The target is a bacterial bAvd-like domain-containing protein: MKYPKIERYSLGQMTQAKILELVECVLTASSTPERSRVEILFRASALLDLVKLQIRLGYEVQALNEKYYLTLQTKLQEIGKMLGGWIKTTTKGAR

The starting binder is a nanobody: DVQLVESGGGLVQPGGSLRLSCAASESIPNILLLAWYRQGPGEQRELVAVIYITGRIYYADSVKGRFTISRDNAKNMVYLLMSNLRPEDTAVYYCNRISETPWGQGTQVTVSS

This is the structural model for those sequences.
Amino acid sequence: MKYPKIERYSLGQMTQAKILELVECVLTASSTPERSRVEILFRASALLDLVKLQIRLGYEVQALNEKYYLTLQTKLQEIGKMLGGWIKTTTKGAR
Amino acid sequence: DVQLVESGGGLVQPGGSLRLSCAASESIPNILLLAWYRQGPGEQRELVAVIYITGRIYYADSVKGRFTISRDNAKNMVYLLMSNLRPEDTAVYYCNRISETPWGQGTQVTVSS
């Protein structure tokens, strides 16, 4: 079943907004002292989860072709590995 | 803004269980992250568990396998089911949106024989 064009456009705008929030969180984490960083890193991780779901939905409603979908998901997985390692270091380093 | 109220604490014997509740003043599906923290006597507040808007969950190593975080979007509730409780789990427990919400009063959990 194909979604209406308006629904696909709104999904695109929401996805772009969350990507910008994710970028802002990652940049802020880079400039935040380690002791204060954990909360922004969890926020970034949650935004990444949401973006991955929105990109998958975009592919399922035919707003993204397979090439762009796979490219975007690959980049998002790379960011996820970075954030996962960063969170692990920050939460265990607190001892 | 969003108000979070903790409840469900109490006195329990080692090995026992409690379920903590976090009631939210607005819809839980709109909350990016919700977390349980705890603060023991003379200790700093520590992160215990996180539930993401997507349903993904994080647990601190000290509680993995014993605590379960969950949510009920229809009731605007997040829960922390604590099992196999130990004296070192004694603390005031708080639920909070990571980084932006003022801390509530918390709910006291005391694990003692």
């Amino acid at each position: 079943m194909k979604y209406p064009k308006i629904e696909r456009y709104s999904l695109g705008q929401m996805t772009q907004a969350k990507i910008l929030e994710l970028v802002e969180c990652v940049l802020t984490a880079s400039s935040t002292p380690e002791r204060s960083r954990v909360e922004i890193l969890f926020r970034a991780s949650a935004l990444l989860d949401l973006v991955k779901l929105q990109i998958r939905l975009g592919y399922e409603v035919q707003a993204l072709n397979e090439k762009y979908y796979l490219t975007l998901q690959t980049k998002l997985q790379e960011i996820g590995k970075m954030l996962g390692g960063w969170i692990k270091t920050t939460t265990k380093g607190a001892r | 803004d969003v108000q979070l109220v903790e409840s469900g604490g109490g006195l329990v014997q080692p090995g026992g269980s409690l379920r903590l509740s976090c009631a939210a003043s607005e819809s839980i599906p709109n909350i990016l992250l919700l977390a349980w923290y705890r603060q023991g006597p003379g200790e700093q507040r520590e992160l215990v568990a996180v539930i993401y808007i997507t349903g993904r969950i994080y647990y601190a190593d000290s509680v993995k396998g014993r605590f379960t975080i969950s949510r009920d979007n229809a009731k605007n509730m997040v829960y922390l089911l604590m099992s196999n409780l130990r004296p070192e789990d004694t603390a005031v427990y708080y639920c909070n949106r990571i980084s932006e919400t003022p801390w509530g009063q918390g709910t006291q959990v005391t694990v003692s024989s």

The site is mostly helical. It covers target residues from Glu39 to Leu50, together with Thr91 and, in a loop, Arg95. Numbering runs sequentially along each chain, without an antibody scheme. All structures and binding effects here are computed, and none is measured. Each round changes the nanobody and compares it with the baseline, the best design so far.

The starting design has no reliable pose, so its contacts are unknown. What happens on changing isoleucine 53 to phenylalanine in CDR2?

Prediction: The variant is expected to be a stronger binder and becomes the baseline. Phe53 rests on the target's Asp49 and Leu50, where its broad ring probably covers nonpolar surface better than isoleucine can.

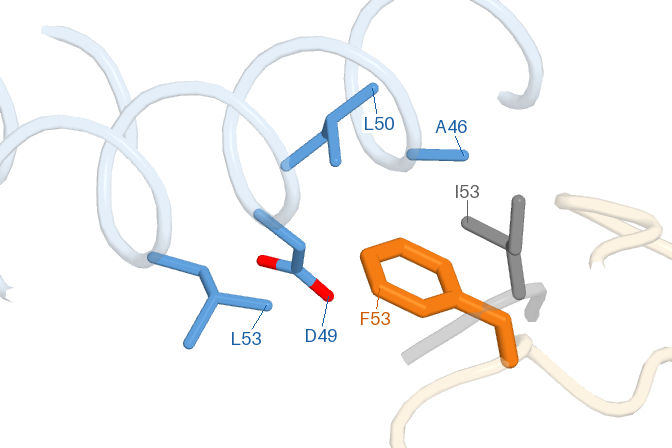
Isoleucine 53 to phenylalanine near target Asp49 and Leu50, with old side chains gray, new ones orange and target residues blue. Only one of the repeated predictions is pictured each time, with dashes for its possible hydrogen bonds; a bond that most other predictions lack is treated as absent in the text.

Binder Leu33 (CDR1), Val50 (CDR2) and Ile98 (CDR3) all touch target Phe42; Leu33 also meets Ala46, and Ile98 meets Glu39. What if we change leucine 33 to alanine, valine 50 to threonine and isoleucine 98 to valine?

Prediction: We expect a much weaker binder, with no reliable pose. Two side chains shrink and one turns polar, plausibly eroding the hydrophobic cover of Phe42, though none can be blamed alone.

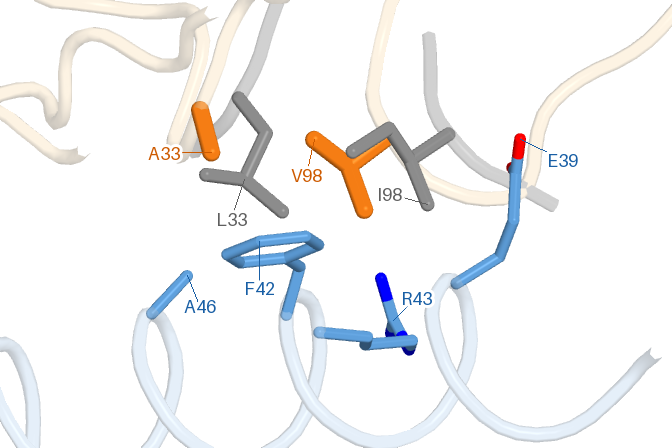
Isoleucine 98 to valine and leucine 33 to alanine near target Glu39, Phe42 and Ala46.

Binder Ile28, in CDR1, has no consistent target contact. What does isoleucine 28 to valine do?

Prediction: Expected binding is about unchanged, and the baseline stays. Valine makes no lasting contact either, so the lost carbon probably matters little.

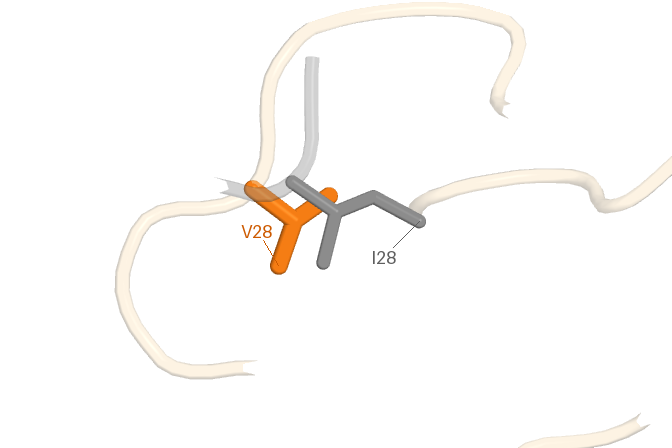
Isoleucine 28 to valine, with no target residue close enough to draw.

Binder Tyr52, in CDR2, lies against target Phe42, Ser45 and Ala46 and hydrogen-bonds to Ser45. How does tyrosine 52 to tryptophan fare?

Prediction: It should bind about as well, so the baseline stands. Trp52 keeps Phe42 and Ala46 but loses Ser45. Binder Thr54 loses its hydrogen bond to target Asp49, while binder Glu100 gains a salt bridge to target Arg43. These shifts may cancel.

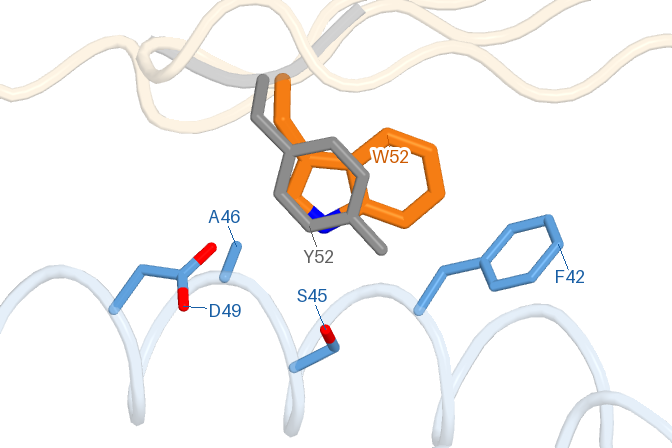
Tyrosine 52 to tryptophan near target Phe42, Ser45 and Ala46.

Binder Tyr58, also in CDR2, touches target Phe42 and Thr91. What follows from tyrosine 58 to threonine?

Prediction: A much weaker binder is expected, and the pose becomes uncertain. Threonine is probably too short to span those residues as the ring does.

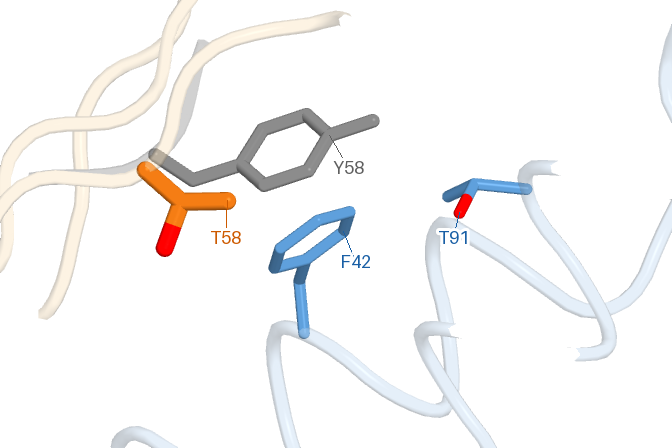
Tyrosine 58 to threonine near target Phe42 and Thr91.

In CDR2, Tyr52 meets target Phe42, Ser45 and Ala46, Phe53 meets Asp49 and Leu50, and Thr54 hydrogen-bonds to Asp49. What about tyrosine 52 to threonine, phenylalanine 53 to histidine and threonine 54 to serine?

Prediction: This is expected to be a far weaker binder, without a dependable pose. Together the substitutions remove bulk and nonpolar surface, which likely loosens the loop's fit against the helix.

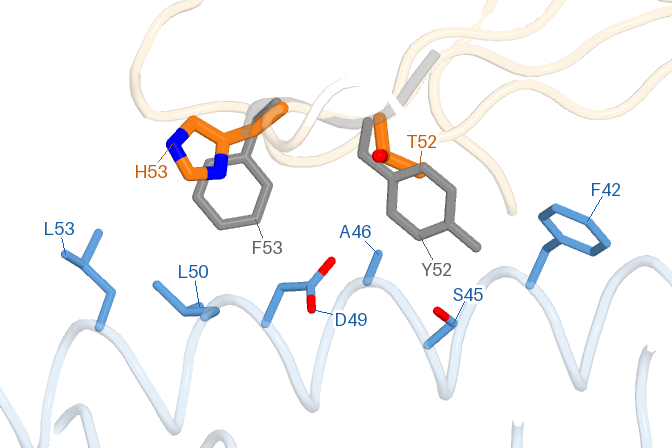
Tyrosine 52 to threonine and phenylalanine 53 to histidine near target Phe42, Ser45, Asp49 and Leu50.

Binder Phe53 and Thr54 both contact target Asp49, Phe53 also reaches Leu50, and CDR3's Ser99 grazes Arg43. What comes of phenylalanine 53 to leucine, threonine 54 to isoleucine and serine 99 to isoleucine?

Prediction: Binding is expected to be much weaker, and no clear pose emerges. Losing the ring at 53 may contribute, as may placing a greasy residue beside Asp49, but the effects cannot be separated.

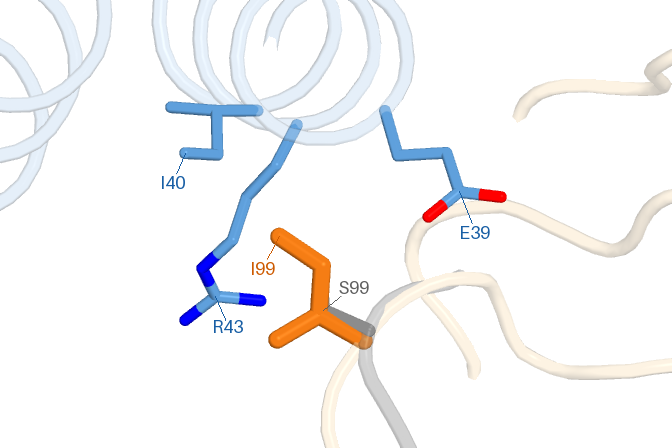
Serine 99 to isoleucine near target Glu39, Ile40 and Arg43.

Binder Tyr52 sits on target Phe42, Ser45 and Ala46. Arg56 in CDR2 hydrogen-bonds to Ser45 and forms a salt bridge with Asp49, while Glu100 in CDR3 has no steady partner. What if we combine tyrosine 52 to tryptophan, arginine 56 to lysine and glutamate 100 to lysine?

Prediction: We expect a stronger binder, and all three carry forward. Trp52 and Lys56 preserve their predecessors' contacts, Lys100 finds no steady partner, and binder Thr54 loses its hydrogen bond to Asp49. The contacts do not explain the gain. Tryptophan alone made little difference, which points to the lysines or to the combination.

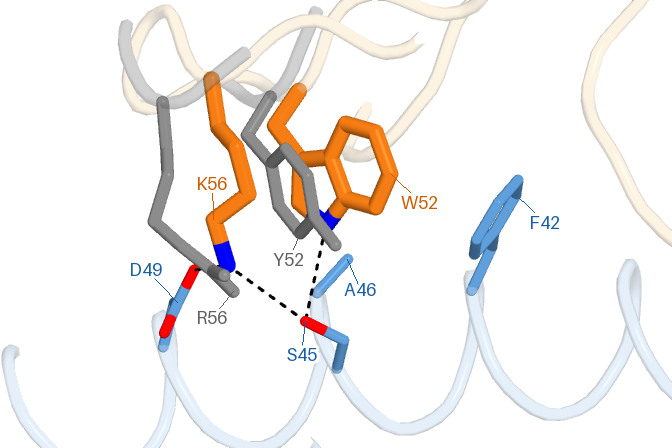
Tyrosine 52 to tryptophan and arginine 56 to lysine near target Phe42, Ser45 and Asp49.

Binder Ile98 leans on target Glu39 and Phe42. What does isoleucine 98 to glutamate bring?

Prediction: The expected result is a far weaker binder with no trustworthy pose. The new carboxylate probably repels Glu39 and makes a poor neighbor for the phenyl ring.

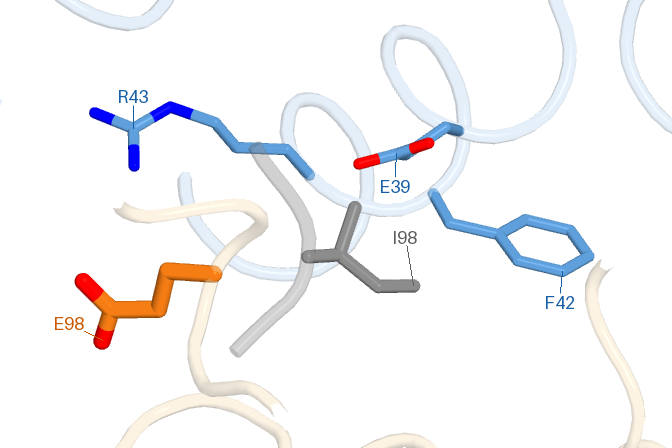
Isoleucine 98 to glutamate near target Glu39, Phe42 and Arg43.

Binder Leu33 now touches target Phe42, Arg43 and Ala46. How does leucine 33 to phenylalanine compare?

Prediction: It is expected to be a much weaker binder, and its placement is uncertain. The side chain remains hydrophobic, so the likely trouble is a rigid ring crowding a space that suits leucine.

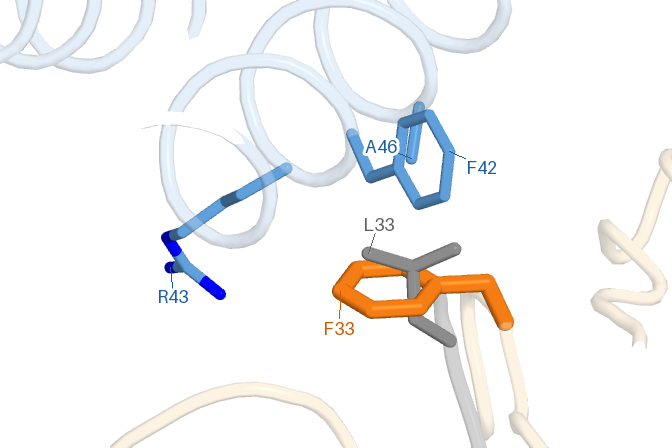
Leucine 33 to phenylalanine near target Phe42, Arg43 and Ala46.

Binder Ser99 now just brushes target Glu39. What happens with serine 99 to asparagine?

Prediction: Expected binding hardly moves, and the baseline stays. Asn99 grazes target Glu39, Ile40 and Arg43, while binder Ile98 loses contact with Phe42. Such light touches probably add little.

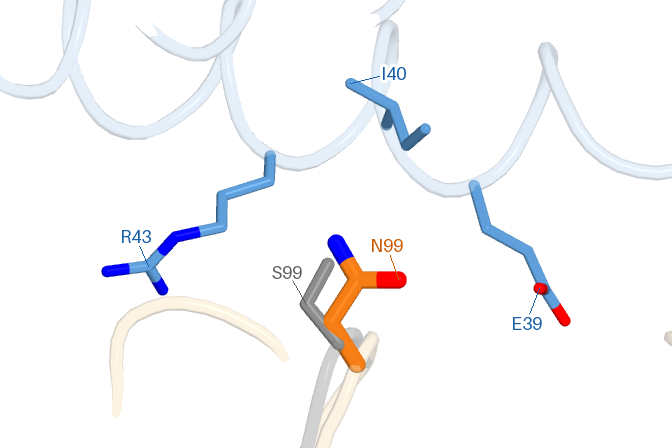
Serine 99 to asparagine near target Glu39, Ile40 and Arg43.

Binder Leu32, in CDR1, meets target Leu47 and Leu50; Phe53 meets Asp49 and Leu50, and Thr54 meets Asp49. What about leucine 32 to methionine, phenylalanine 53 to leucine and threonine 54 to glycine?

Prediction: A far weaker binder is expected, lacking a reliable pose. Both side chains on target Leu50 change at once and glycine adds flexibility, so the cause may be shared.

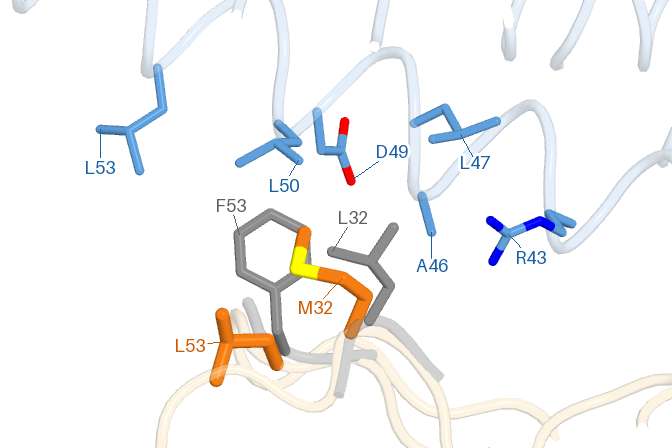
Leucine 32 to methionine and phenylalanine 53 to leucine, laid onto the earlier design's pose, near target Leu47, Asp49 and Leu50.

Binder Leu32 still rests on target Leu47 and Leu50. What does leucine 32 to valine do by itself?

Prediction: This variant is expected to be a much weaker binder, with no settled pose. Valine is shorter and branches nearer the backbone, so it probably cannot fit those leucines the same way.

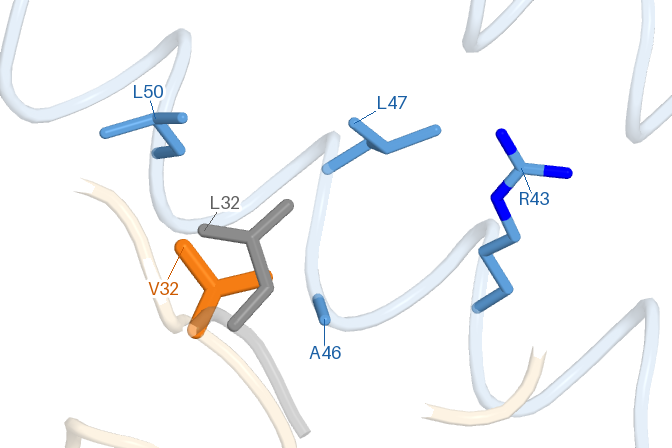
Leucine 32 to valine near target Leu47 and Leu50.

Binder Ser99 makes only glancing contact with target Glu39. What follows from serine 99 to proline?

Prediction: The design is expected to be a stronger binder and becomes the baseline. Pro99 presses against target Arg43, and binder Lys100 gains a salt bridge to target Glu39, although Ile98 loses Phe42. Proline's restricted backbone may hold CDR3 in a shape that aligns these contacts.

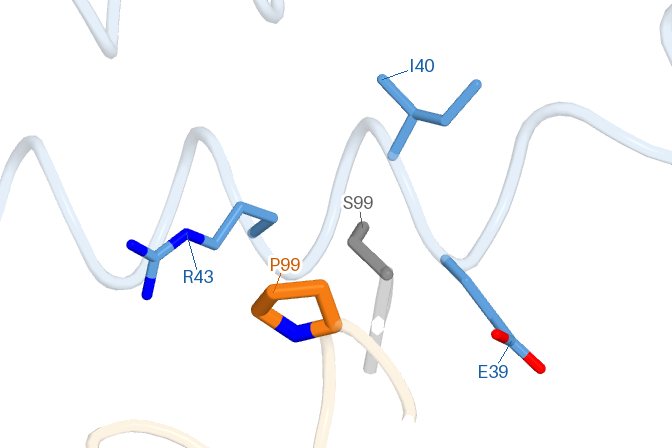
Serine 99 to proline near target Glu39, Ile40 and Arg43.

Binder Leu32 now touches target Ala46 and Leu50, Val50 touches Phe42, and Tyr58 touches Phe42 and Thr91. What if we make leucine 32 to threonine, valine 50 to isoleucine and tyrosine 58 to isoleucine?

Prediction: We expect a far weaker binder whose pose is unresolved. The result fits the earlier predicted losses from shortening Leu32 or removing the ring at 58, and it cannot tell us about Ile50 alone.

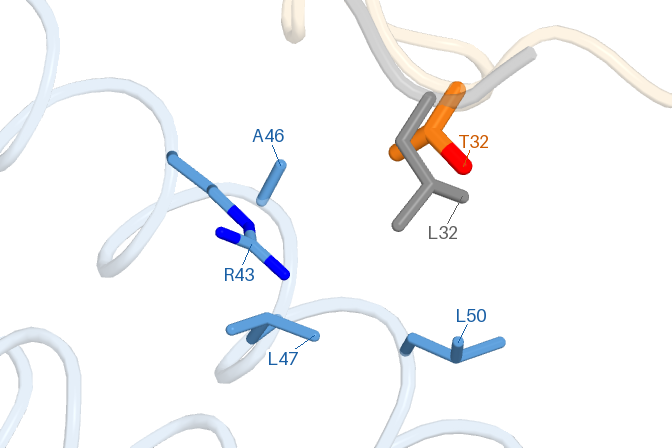
Leucine 32 to threonine near target Ala46, Leu47 and Leu50.

Binder Pro99 lies against target Arg43. How does proline 99 to glycine fare?

Prediction: A weaker binder is expected, so proline stays. Gly99 only skims target Glu39, and binder Lys100 loses its salt bridge there and sits near the like charge of Arg43. This supports the idea that rigidity helps position the lysine.

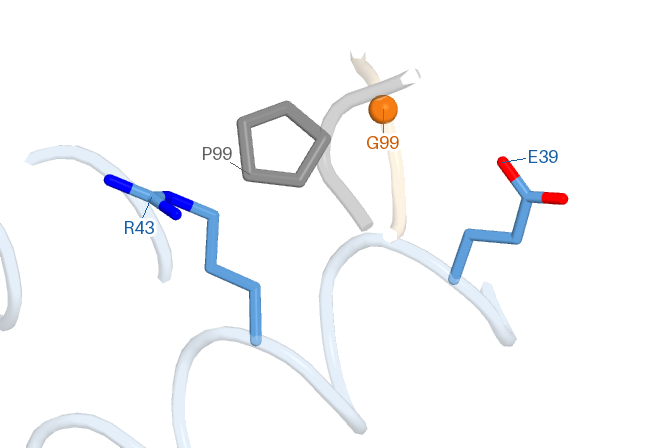
Proline 99 to glycine near target Glu39 and Arg43.

Binder Phe53 covers target Asp49 and Leu50. What comes of phenylalanine 53 to proline?

Prediction: It is expected to be a much weaker binder. Pro53 has no steady contact. The binder's Leu32 also loses target Leu50, its Leu33 loses Arg43, and its Trp52 loses the hydrogen bond to Ser45. Removing the aromatic ring and constraining this backbone probably disturbs the neighbors too.

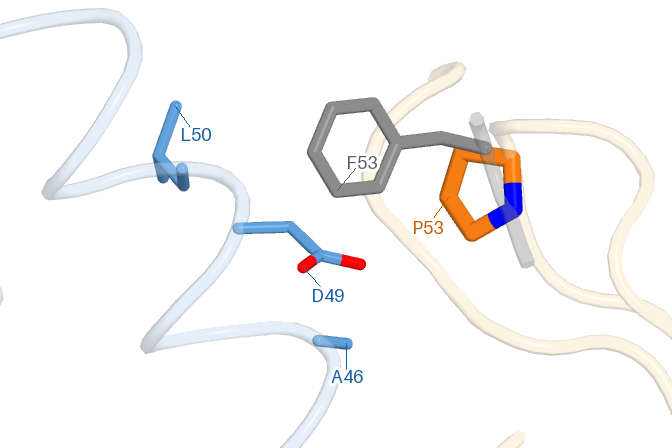
Phenylalanine 53 to proline near target Ala46, Asp49 and Leu50.

The best design overall is the baseline carrying Trp52, Phe53, Lys56, Pro99 and Lys100. It has a confidently modelled interface and is expected to be a far stronger binder than the start: DVQLVESGGGLVQPGGSLRLSCAASESIPNILLLAWYRQGPGEQRELVAVIWFTGKIYYADSVKGRFTISRDNAKNMVYLLMSNLRPEDTAVYYCNRIPKTPWGQGTQVTVSS

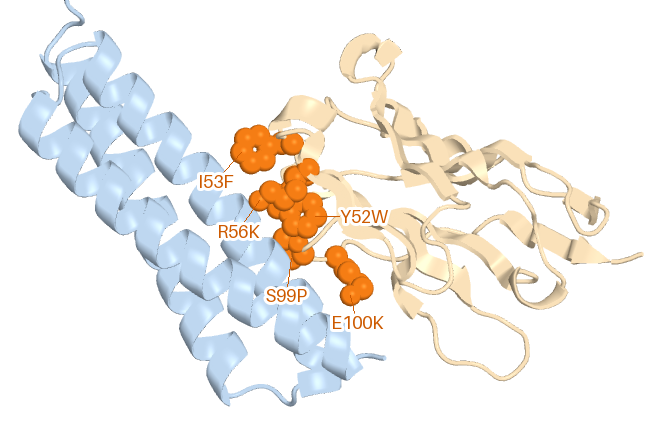
The final complex, with the target pale blue, the binder pale orange and side chains that differ from the start as orange spheres.

What does this target want? The predictions favor a closely fitted hydrophobic center. Binder Leu33, Leu47, Val50, Trp52 and Tyr58 surround target Phe42, while binder Leu32 and Phe53 cover target Leu50. They favor leucine at 32 and 33, phenylalanine at 53, and aromatic rings at 52 and 58, with either tyrosine or tryptophan serving at 52.

Around that center, the model pairs opposite charges: binder Lys56 with target Asp49, Lys100 with Glu39, and framework Asp61 with Arg95. Binder Lys56 and Trp52 also hydrogen-bond to target Ser45, and framework Tyr37 to Glu39, though the framework positions are untested. In CDR3, the predictions favor isoleucine at 98 and a rigid proline at 99. They argue against a shorter side chain at 32 or 58, a bulky ring at 33, proline at 53, a negative charge at 98 and glycine at 99.